# Fitting a nanobody to an IrrE-like domain, one step at a time

The surface this nanobody covers is made mainly of two helical stretches joined by a short loop, and it mixes small, nonpolar side chains with polar and charged ones. It belongs to an IrrE N-terminal-like domain-containing protein.

Target sequence: MITQEFIIDRRYWKVYVYYDVTSKNATEIVTKLHEIGLPRSYIASAYATLNSNKLNQGLTQTNNRYKTSVIVFTKTSNASQFINSFVHEIGHLSNHIAVTYNLDLNGEEVQYIAGDIAQQMFKRCHTLMCDYCREY

Starting nanobody: EVKLVESGGGLVQPGGSLRLSCAASGSLSGFLMVGWYRQTPGKQRDLVADILSGGVALYGDSVKGRFTISRDNTKNTVYLQMNSLKPEDTAVYYCYGIDSNNNEYWGQGTQVTVSS

Computed backbone of the complex, before any changes:
Amino acid sequence: MITQEFIIDRRYWKVYVYYDVTSKNATEIVTKLHEIGLPRSYIASAYATLNSNKLNQGLTQTNNRYKTSVIVFTKTSNASQFINSFVHEIGHLSNHIAVTYNLDLNGEEVQYIAGDIAQQMFKRCHTLMCDYCREY
Amino acid sequence: EVKLVESGGGLVQPGGSLRLSCAASGSLSGFLMVGWYRQTPGKQRDLVADILSGGVALYGDSVKGRFTISRDNTKNTVYLQMNSLKPEDTAVYYCYGIDSNNNEYWGQGTQVTVSS
């Protein structure tokens, strides 16, 4: 499992990211979801997903009151599947931030937020975007 | 129909101990999380403790270090050991569970009163 944390400077939004997750990591992740104050039904649903050991799964959970999110990527079958999940979960987070600040979901600011998130995450996840780096 | 039934509540002096039990009418293994909430009059229900199907315990801040949650799958029962009880622990304690389909289950509650 690879981990990352960062702040989105313009929004003061704290982000925790977990990459290459299997069921062995489920306890650590649900403990973080509890620490950031997520509802119990959200934690239970995440726990079920993480314990399934399914490949190519992602989740993004946000407490907008504390401006804090957790993003999880389970183990992915290849780089293109990781990239698919990467874009999908960033879309969720950028929308969570946009809704919290009443931004136009059809506007450009949501897109800039998504780009900023991707740029920060790339510092830790770039090897997951390369099939050679994953296999060899 | 799955039911959760609490027992073990009562009157206790400050500094005392109680052990609450929550018996499930079906298999406890069908729950992803089982635990305890409490409610004082005029207030919202607060998390006391949860135990995950994997055995990990999660606690509310006000009870950490004083309360211990455990589960016995062979008896389909979850326990809450409450030590060093304080007057502010006085509440109705509800057993609470979430199954693998995200269905929520609540017990009827058991009164705990901490008073000299």

Every structure and outcome described here is computed, and none is measured. Residues are numbered sequentially along each chain, with no antibody numbering scheme.

At the start, the binder's CDR2 lies against target T27, V30, H34 and Y47, while CDR1, CDR3 and the framework gather around target R40, I43, A44 and A48. Each step makes substitutions in the parent, the best design so far, and is compared with it.

## 1. L52F

L52F, in CDR2, comes out level with the parent in the prediction. Leucine packs on target V30 and Y47, whereas phenylalanine reaches I43 and Y47. Binder L58 takes over target V30 and binder I98 gains S41, but binder M33 loses target I43 and A44. The ring seems mostly to redistribute the packing, and leucine stays.

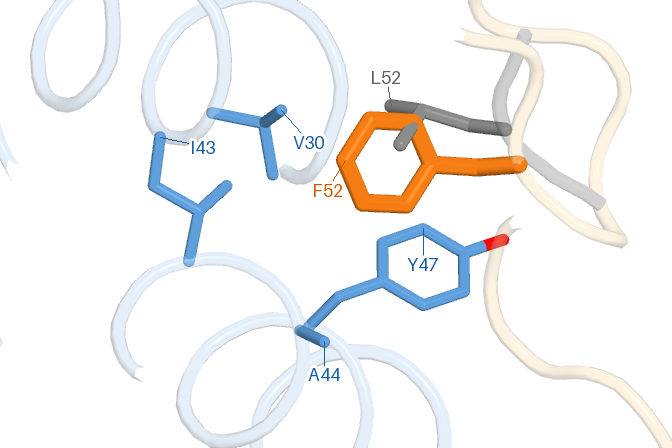
L52F near target V30, I43, A44 and Y47, with the old side chain gray, the new one orange and target residues blue. Throughout, dashed lines are the polar contacts of just the one model drawn; the text counts only contacts that most of the models share.

## 2. I98V

The calculation strongly disfavors I98V. In the parent, this CDR3 isoleucine rests on target R40 and A44. With valine, just one carbon smaller, the binder cannot be placed reliably. The extra reach may matter, though the contacts alone do not explain so large an effect.

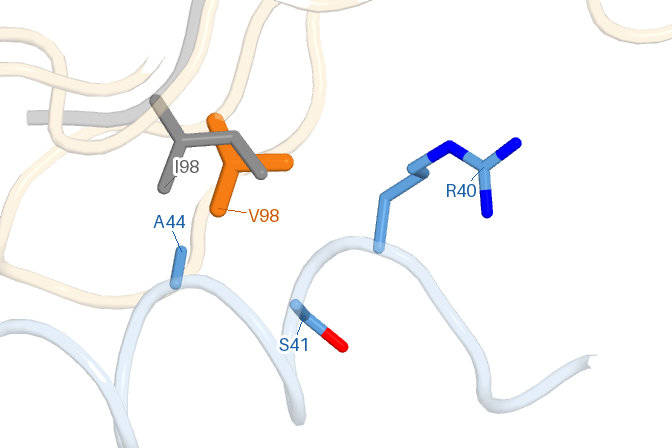
I98V beside target R40, S41 and A44.

## 3. L32F, Y96D and N102H

Together, L32F, Y96D and N102H come out behind in the prediction. CDR1's L32 packs on target A48, while in CDR3, Y96 grazes target R40 and N102 brushes S41, A44 and S45. The variant has no dependable docking arrangement, and the setback cannot be assigned to any one substitution.

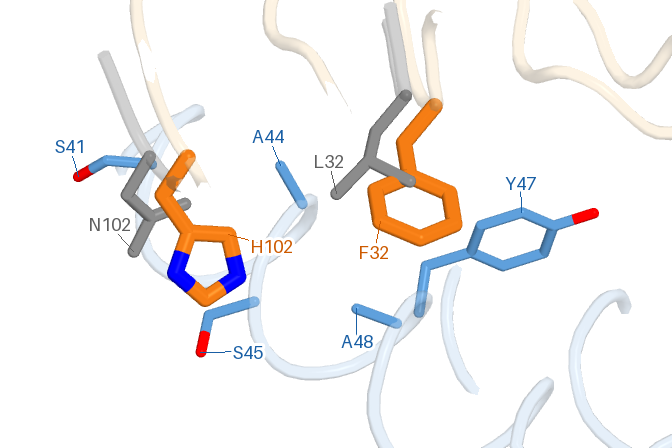
L32F and N102H with target S41, A44, S45, Y47 and A48.

## 4. D50G, I98T and N102V

D50G, I98T and N102V are heavily disfavored by the calculation, which leaves the binder's position uncertain. Glycine removes the CDR2 carboxylate that forms a salt bridge with target R40. Threonine puts a shorter, polar group where isoleucine meets target R40 and A44, and valine replaces a marginal contact. Either of the first two could be costly, but neither is tested alone.

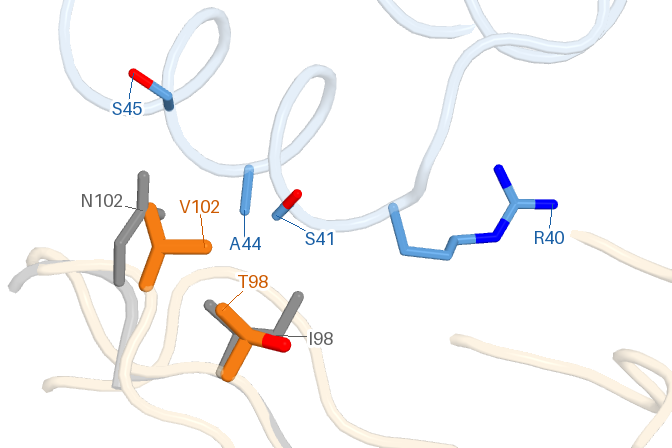
N102V and I98T, laid onto the parent's pose, near target R40, S41, A44 and S45.

## 5. L32Y and Y96Q

The pair L32Y and Y96Q falls behind in the prediction, without a trustworthy pose. As in step 3, an aromatic ring replaces the leucine on target A48, and the tyrosine near target R40 is removed. Crowding at binder position 32 or loss of the ring at 96 could account for both results.

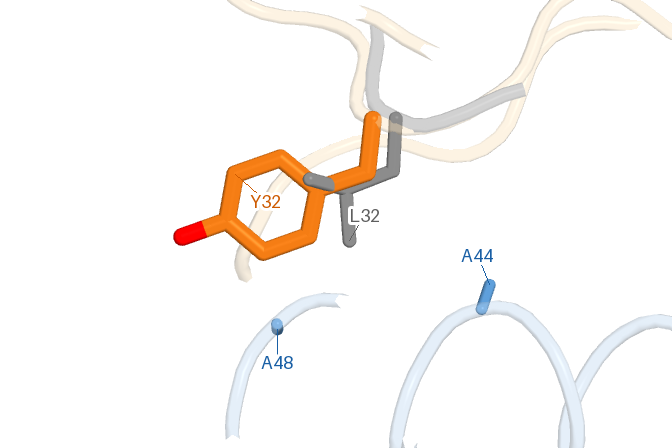
L32Y next to target A44 and A48.

## 6. G54N and V56H

G54N with V56H, both in CDR2, is favored by the calculation. Glycine offers only a backbone hydrogen bond to target Y47. Asparagine keeps that bond, packs on the ring and adds hydrogen bonds to target T27 and Y47. Histidine preserves valine's packing on target T27 and also hydrogen-bonds to T31.

Polar side chains plausibly suit this row of hydroxyl groups. The pair shares the credit, and both substitutions enter the new parent.

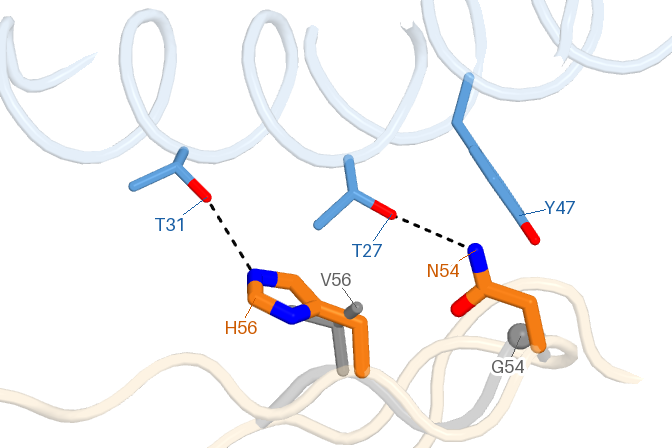
G54N and V56H facing target T27, T31 and Y47.

## 7. N102E

N102E makes no appreciable difference to the prediction. Asparagine only skims target S41 and A44, and the longer glutamate packs on S45. Meanwhile binder I98 loses its contact with target R40, which may offset the gain. The parent is unchanged.

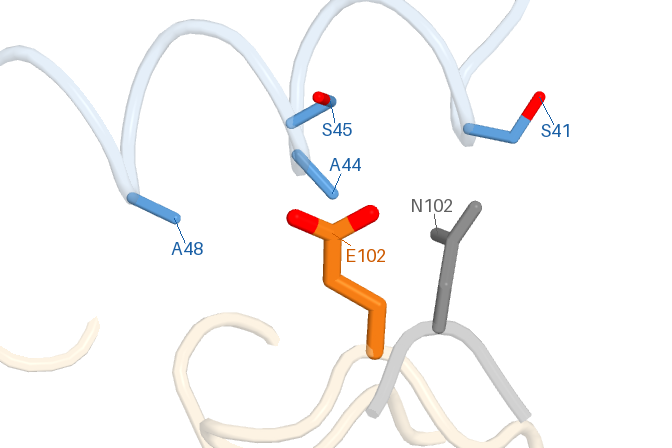
N102E alongside target S41, A44, S45 and A48.

## 8. M33F, Y96Q and I98D

Combining M33F, Y96Q and I98D puts the design far behind in the prediction, and no convincing complex emerges. In the parent, CDR1's M33 packs on target I43 and A44, Y96 on target R40, and I98 on target R40 and A44. The substitutions bring in a rigid ring, remove another and place a charge by an alanine. Any of these could spoil the fit, and a nearby arginine does not make this acidic variant work.

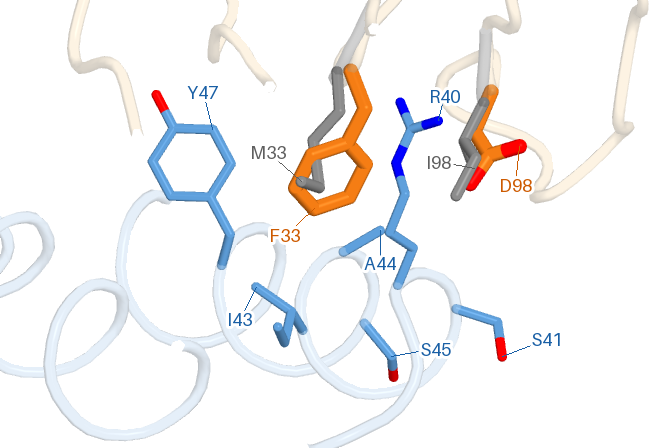
M33F and I98D, overlaid on the parent's pose, with target R40, S41, I43, A44, S45 and Y47.

## 9. L58R

The calculation strongly favors L58R. This CDR2 leucine simply packs on target H34. Arginine also packs there, but adds hydrogen bonds to H34 and to the backbone of target L38, in the connecting loop. Its length and hydrogen-bond donors probably let it reach polar groups that leucine cannot use.

The binder shifts as well. Its D50 gives up the packing and salt bridge with target R40 and hydrogen-bonds to H34 instead. Binder L52 now packs on target T31 and H34, and binder M33 leaves target A44. That salt bridge is evidently dispensable in the new arrangement, and R58 is carried forward.

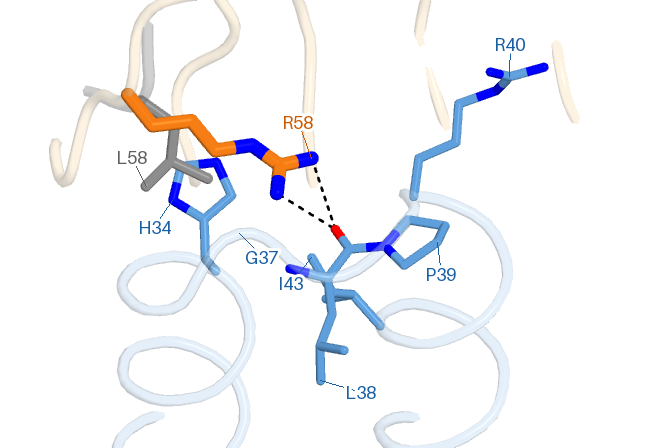
L58R with target H34, G37, L38, P39, R40 and I43, the old binder laid onto the new pose.

## 10. R58F, Y96D and E104P

With R58F, Y96D and E104P, the design comes out a long way behind in the prediction. Phenylalanine packs on target V30, T31 and H34 but cannot make arginine's hydrogen bonds. Aspartate trades tyrosine's packing on target R40 for a backbone hydrogen bond. Proline at CDR3 position 104 makes no lasting contact, where glutamate packs on R40 and forms a salt bridge with it.

The pose moves toward the earlier pattern: binder D50 returns from target H34 to R40, L52 leaves target T31 and H34, and L32 and M33 regain target A48 and A44. Lost polar anchors are a likely cause, though their individual weights are unknown.

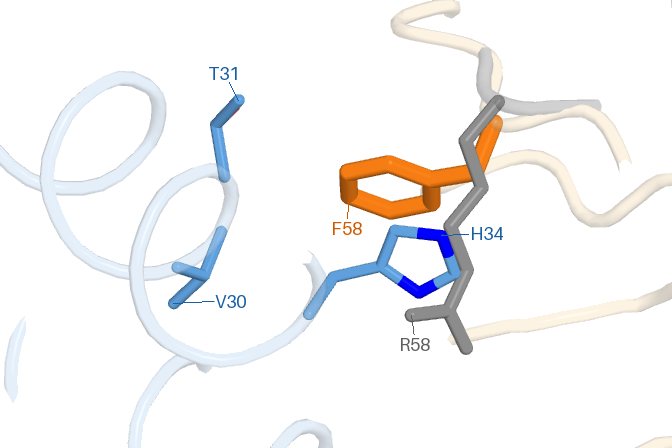
R58F against target V30, T31 and H34, with the old binder superposed on the new pose.

## 11. S100G

S100G, in CDR3, is neither favored nor disfavored by the calculation. Serine packs on target Y47 and glycine hardly reaches it, so this contact appears to contribute little. The parent keeps serine.

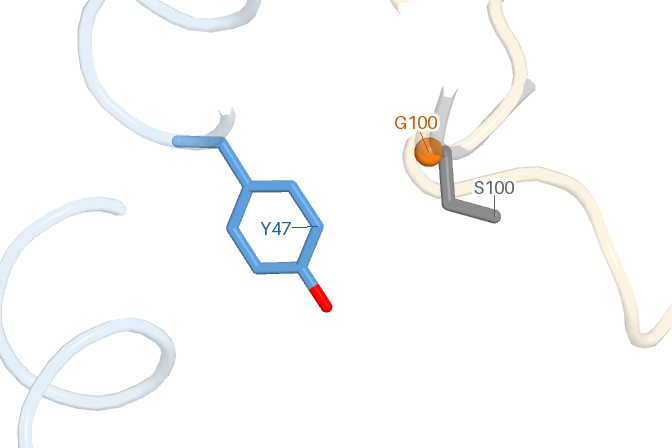
S100G near target Y47.

## 12. S100N

In the prediction, S100N roughly ties with the parent. Asparagine packs on target Y47 just as serine does, and its amide finds no new partner. The position seems tolerant of small or polar residues, and the substitution is not adopted.

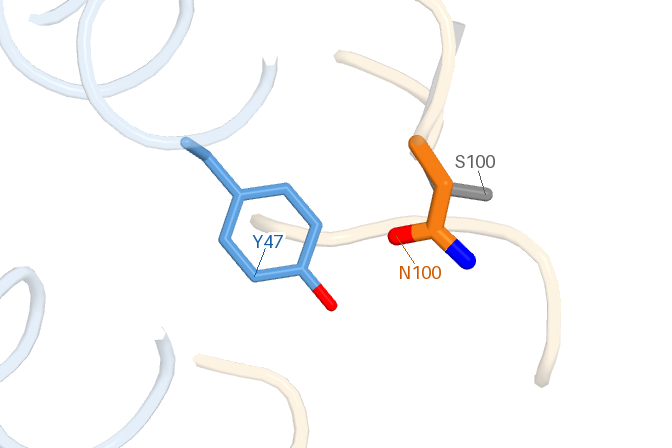
S100N beside target Y47.

## 13. L52K

L52K is sharply disfavored by the calculation. Leucine sits against target T31 and H34, and with lysine the binder no longer docks with any certainty. Since phenylalanine is tolerated in the earlier pose, the likely problem is placing a charge in a spot that suits nonpolar packing.

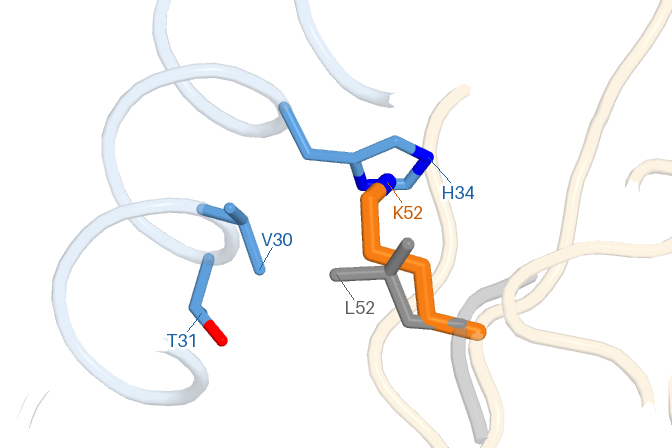
L52K, placed on the parent's pose, with target V30, T31 and H34.

## 14. L52S and Y96L

The prediction puts L52S with Y96L far behind, again without a reliable placement. Serine removes most of the side chain that covers target T31 and H34, and leucine replaces the ring on target R40. This fits a need for nonpolar bulk at binder position 52, although Y96L may contribute.

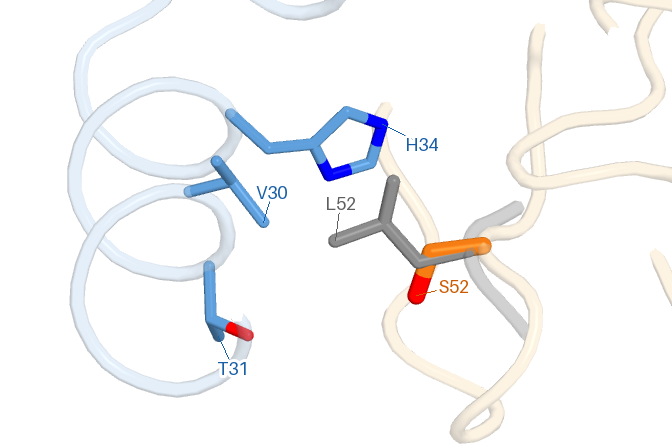
L52S, mapped onto the parent's pose, near target V30, T31 and H34.

## 15. N54W, S100G and N102E

N54W, S100G and N102E together come out ahead in the prediction. In the parent, N54 packs on target T27 and hydrogen-bonds to T31. Tryptophan does both and also covers target V30 and Y47, bridging the two helices. Glycine only grazes target Y47 and A48, while glutamate extends position 102's packing from target A44 to S45 and A48. Binder L52 moves from target T31 to V30.

S100G and N102E are each neutral alone, which hints at the tryptophan. However, N54W is never isolated, and N102E's solo test predates the pose shift. All three are carried forward.

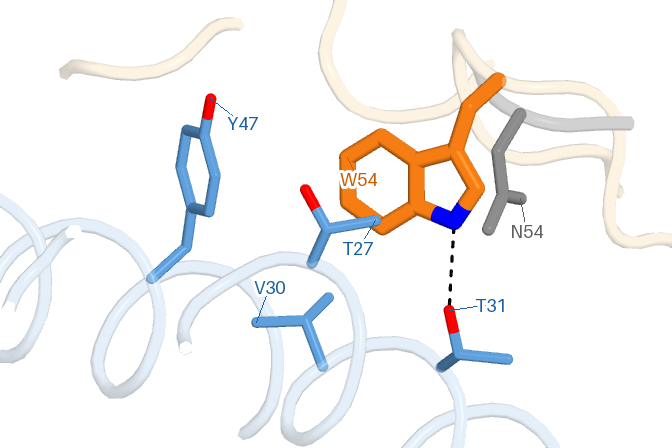
N54W among target T27, V30, T31 and Y47.

## 16. W54L, H56D and R58H

The calculation heavily disfavors W54L, H56D and R58H, and cannot settle on a complex. Leucine lacks tryptophan's breadth and its hydrogen bond to target T31. Aspartate replaces a histidine that packs on target T31 and E35 and hydrogen-bonds to H34, and its charge may repel E35. Histidine at 58 is probably too short to reach the backbone of target L38. These effects cannot be separated, and the parent stands.

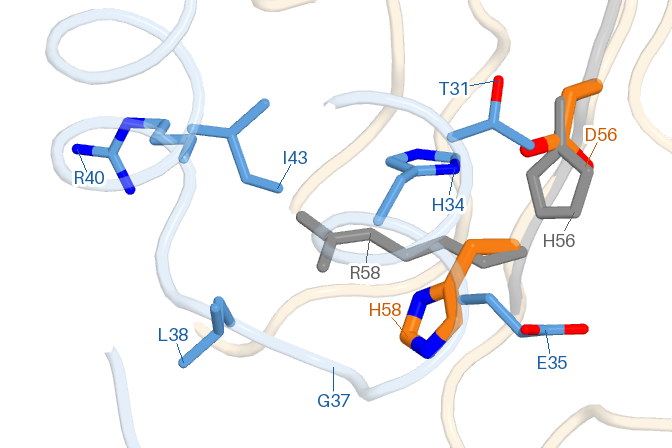
R58H and H56D, laid onto the parent's pose, with target T31, H34, E35, G37, L38, R40 and I43.

## What this target wants

The best design is the one from step 15, carrying G54W, V56H, L58R, S100G and N102E relative to the start. It comes out far ahead of the starting nanobody, with a confidently predicted interface.

Final sequence: EVKLVESGGGLVQPGGSLRLSCAASGSLSGFLMVGWYRQTPGKQRDLVADILSWGHARYGDSVKGRFTISRDNTKNTVYLQMNSLKPEDTAVYYCYGIDGNENEYWGQGTQVTVSS

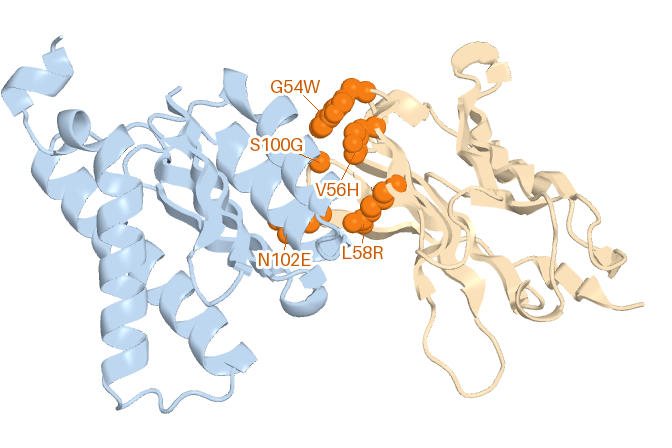
The final complex, with the target pale blue, the binder pale orange and side chains that differ from the start as orange spheres.

The predictions favor a CDR2 that combines packing with hydrogen bonds. The clearest single gain is a long donor, R58, reaching target H34 and the L38 backbone. Binder D50 and H56 also hydrogen-bond to H34. Position 52 suits a nonpolar side chain, and a broad ring with a donor fits at 54, spanning target T27, V30, T31 and Y47.

On the second helix, the modelled binder surrounds target R40 with M33, Y96, the framework aromatics Y37 and W106, and a salt bridge from E104. Nonpolar L32 and I98 cover target A44, with E102 alongside, while position 100 is permissive. Farther away, framework D61 forms a salt bridge with target R65 and a hydrogen bond with Y66.

The calculations argue most directly against shortening binder I98 or putting lysine at 52. Aromatics at 32 or 33 and replacements for Y96 or R58 also fare poorly, but only in combinations, so those warnings are less certain.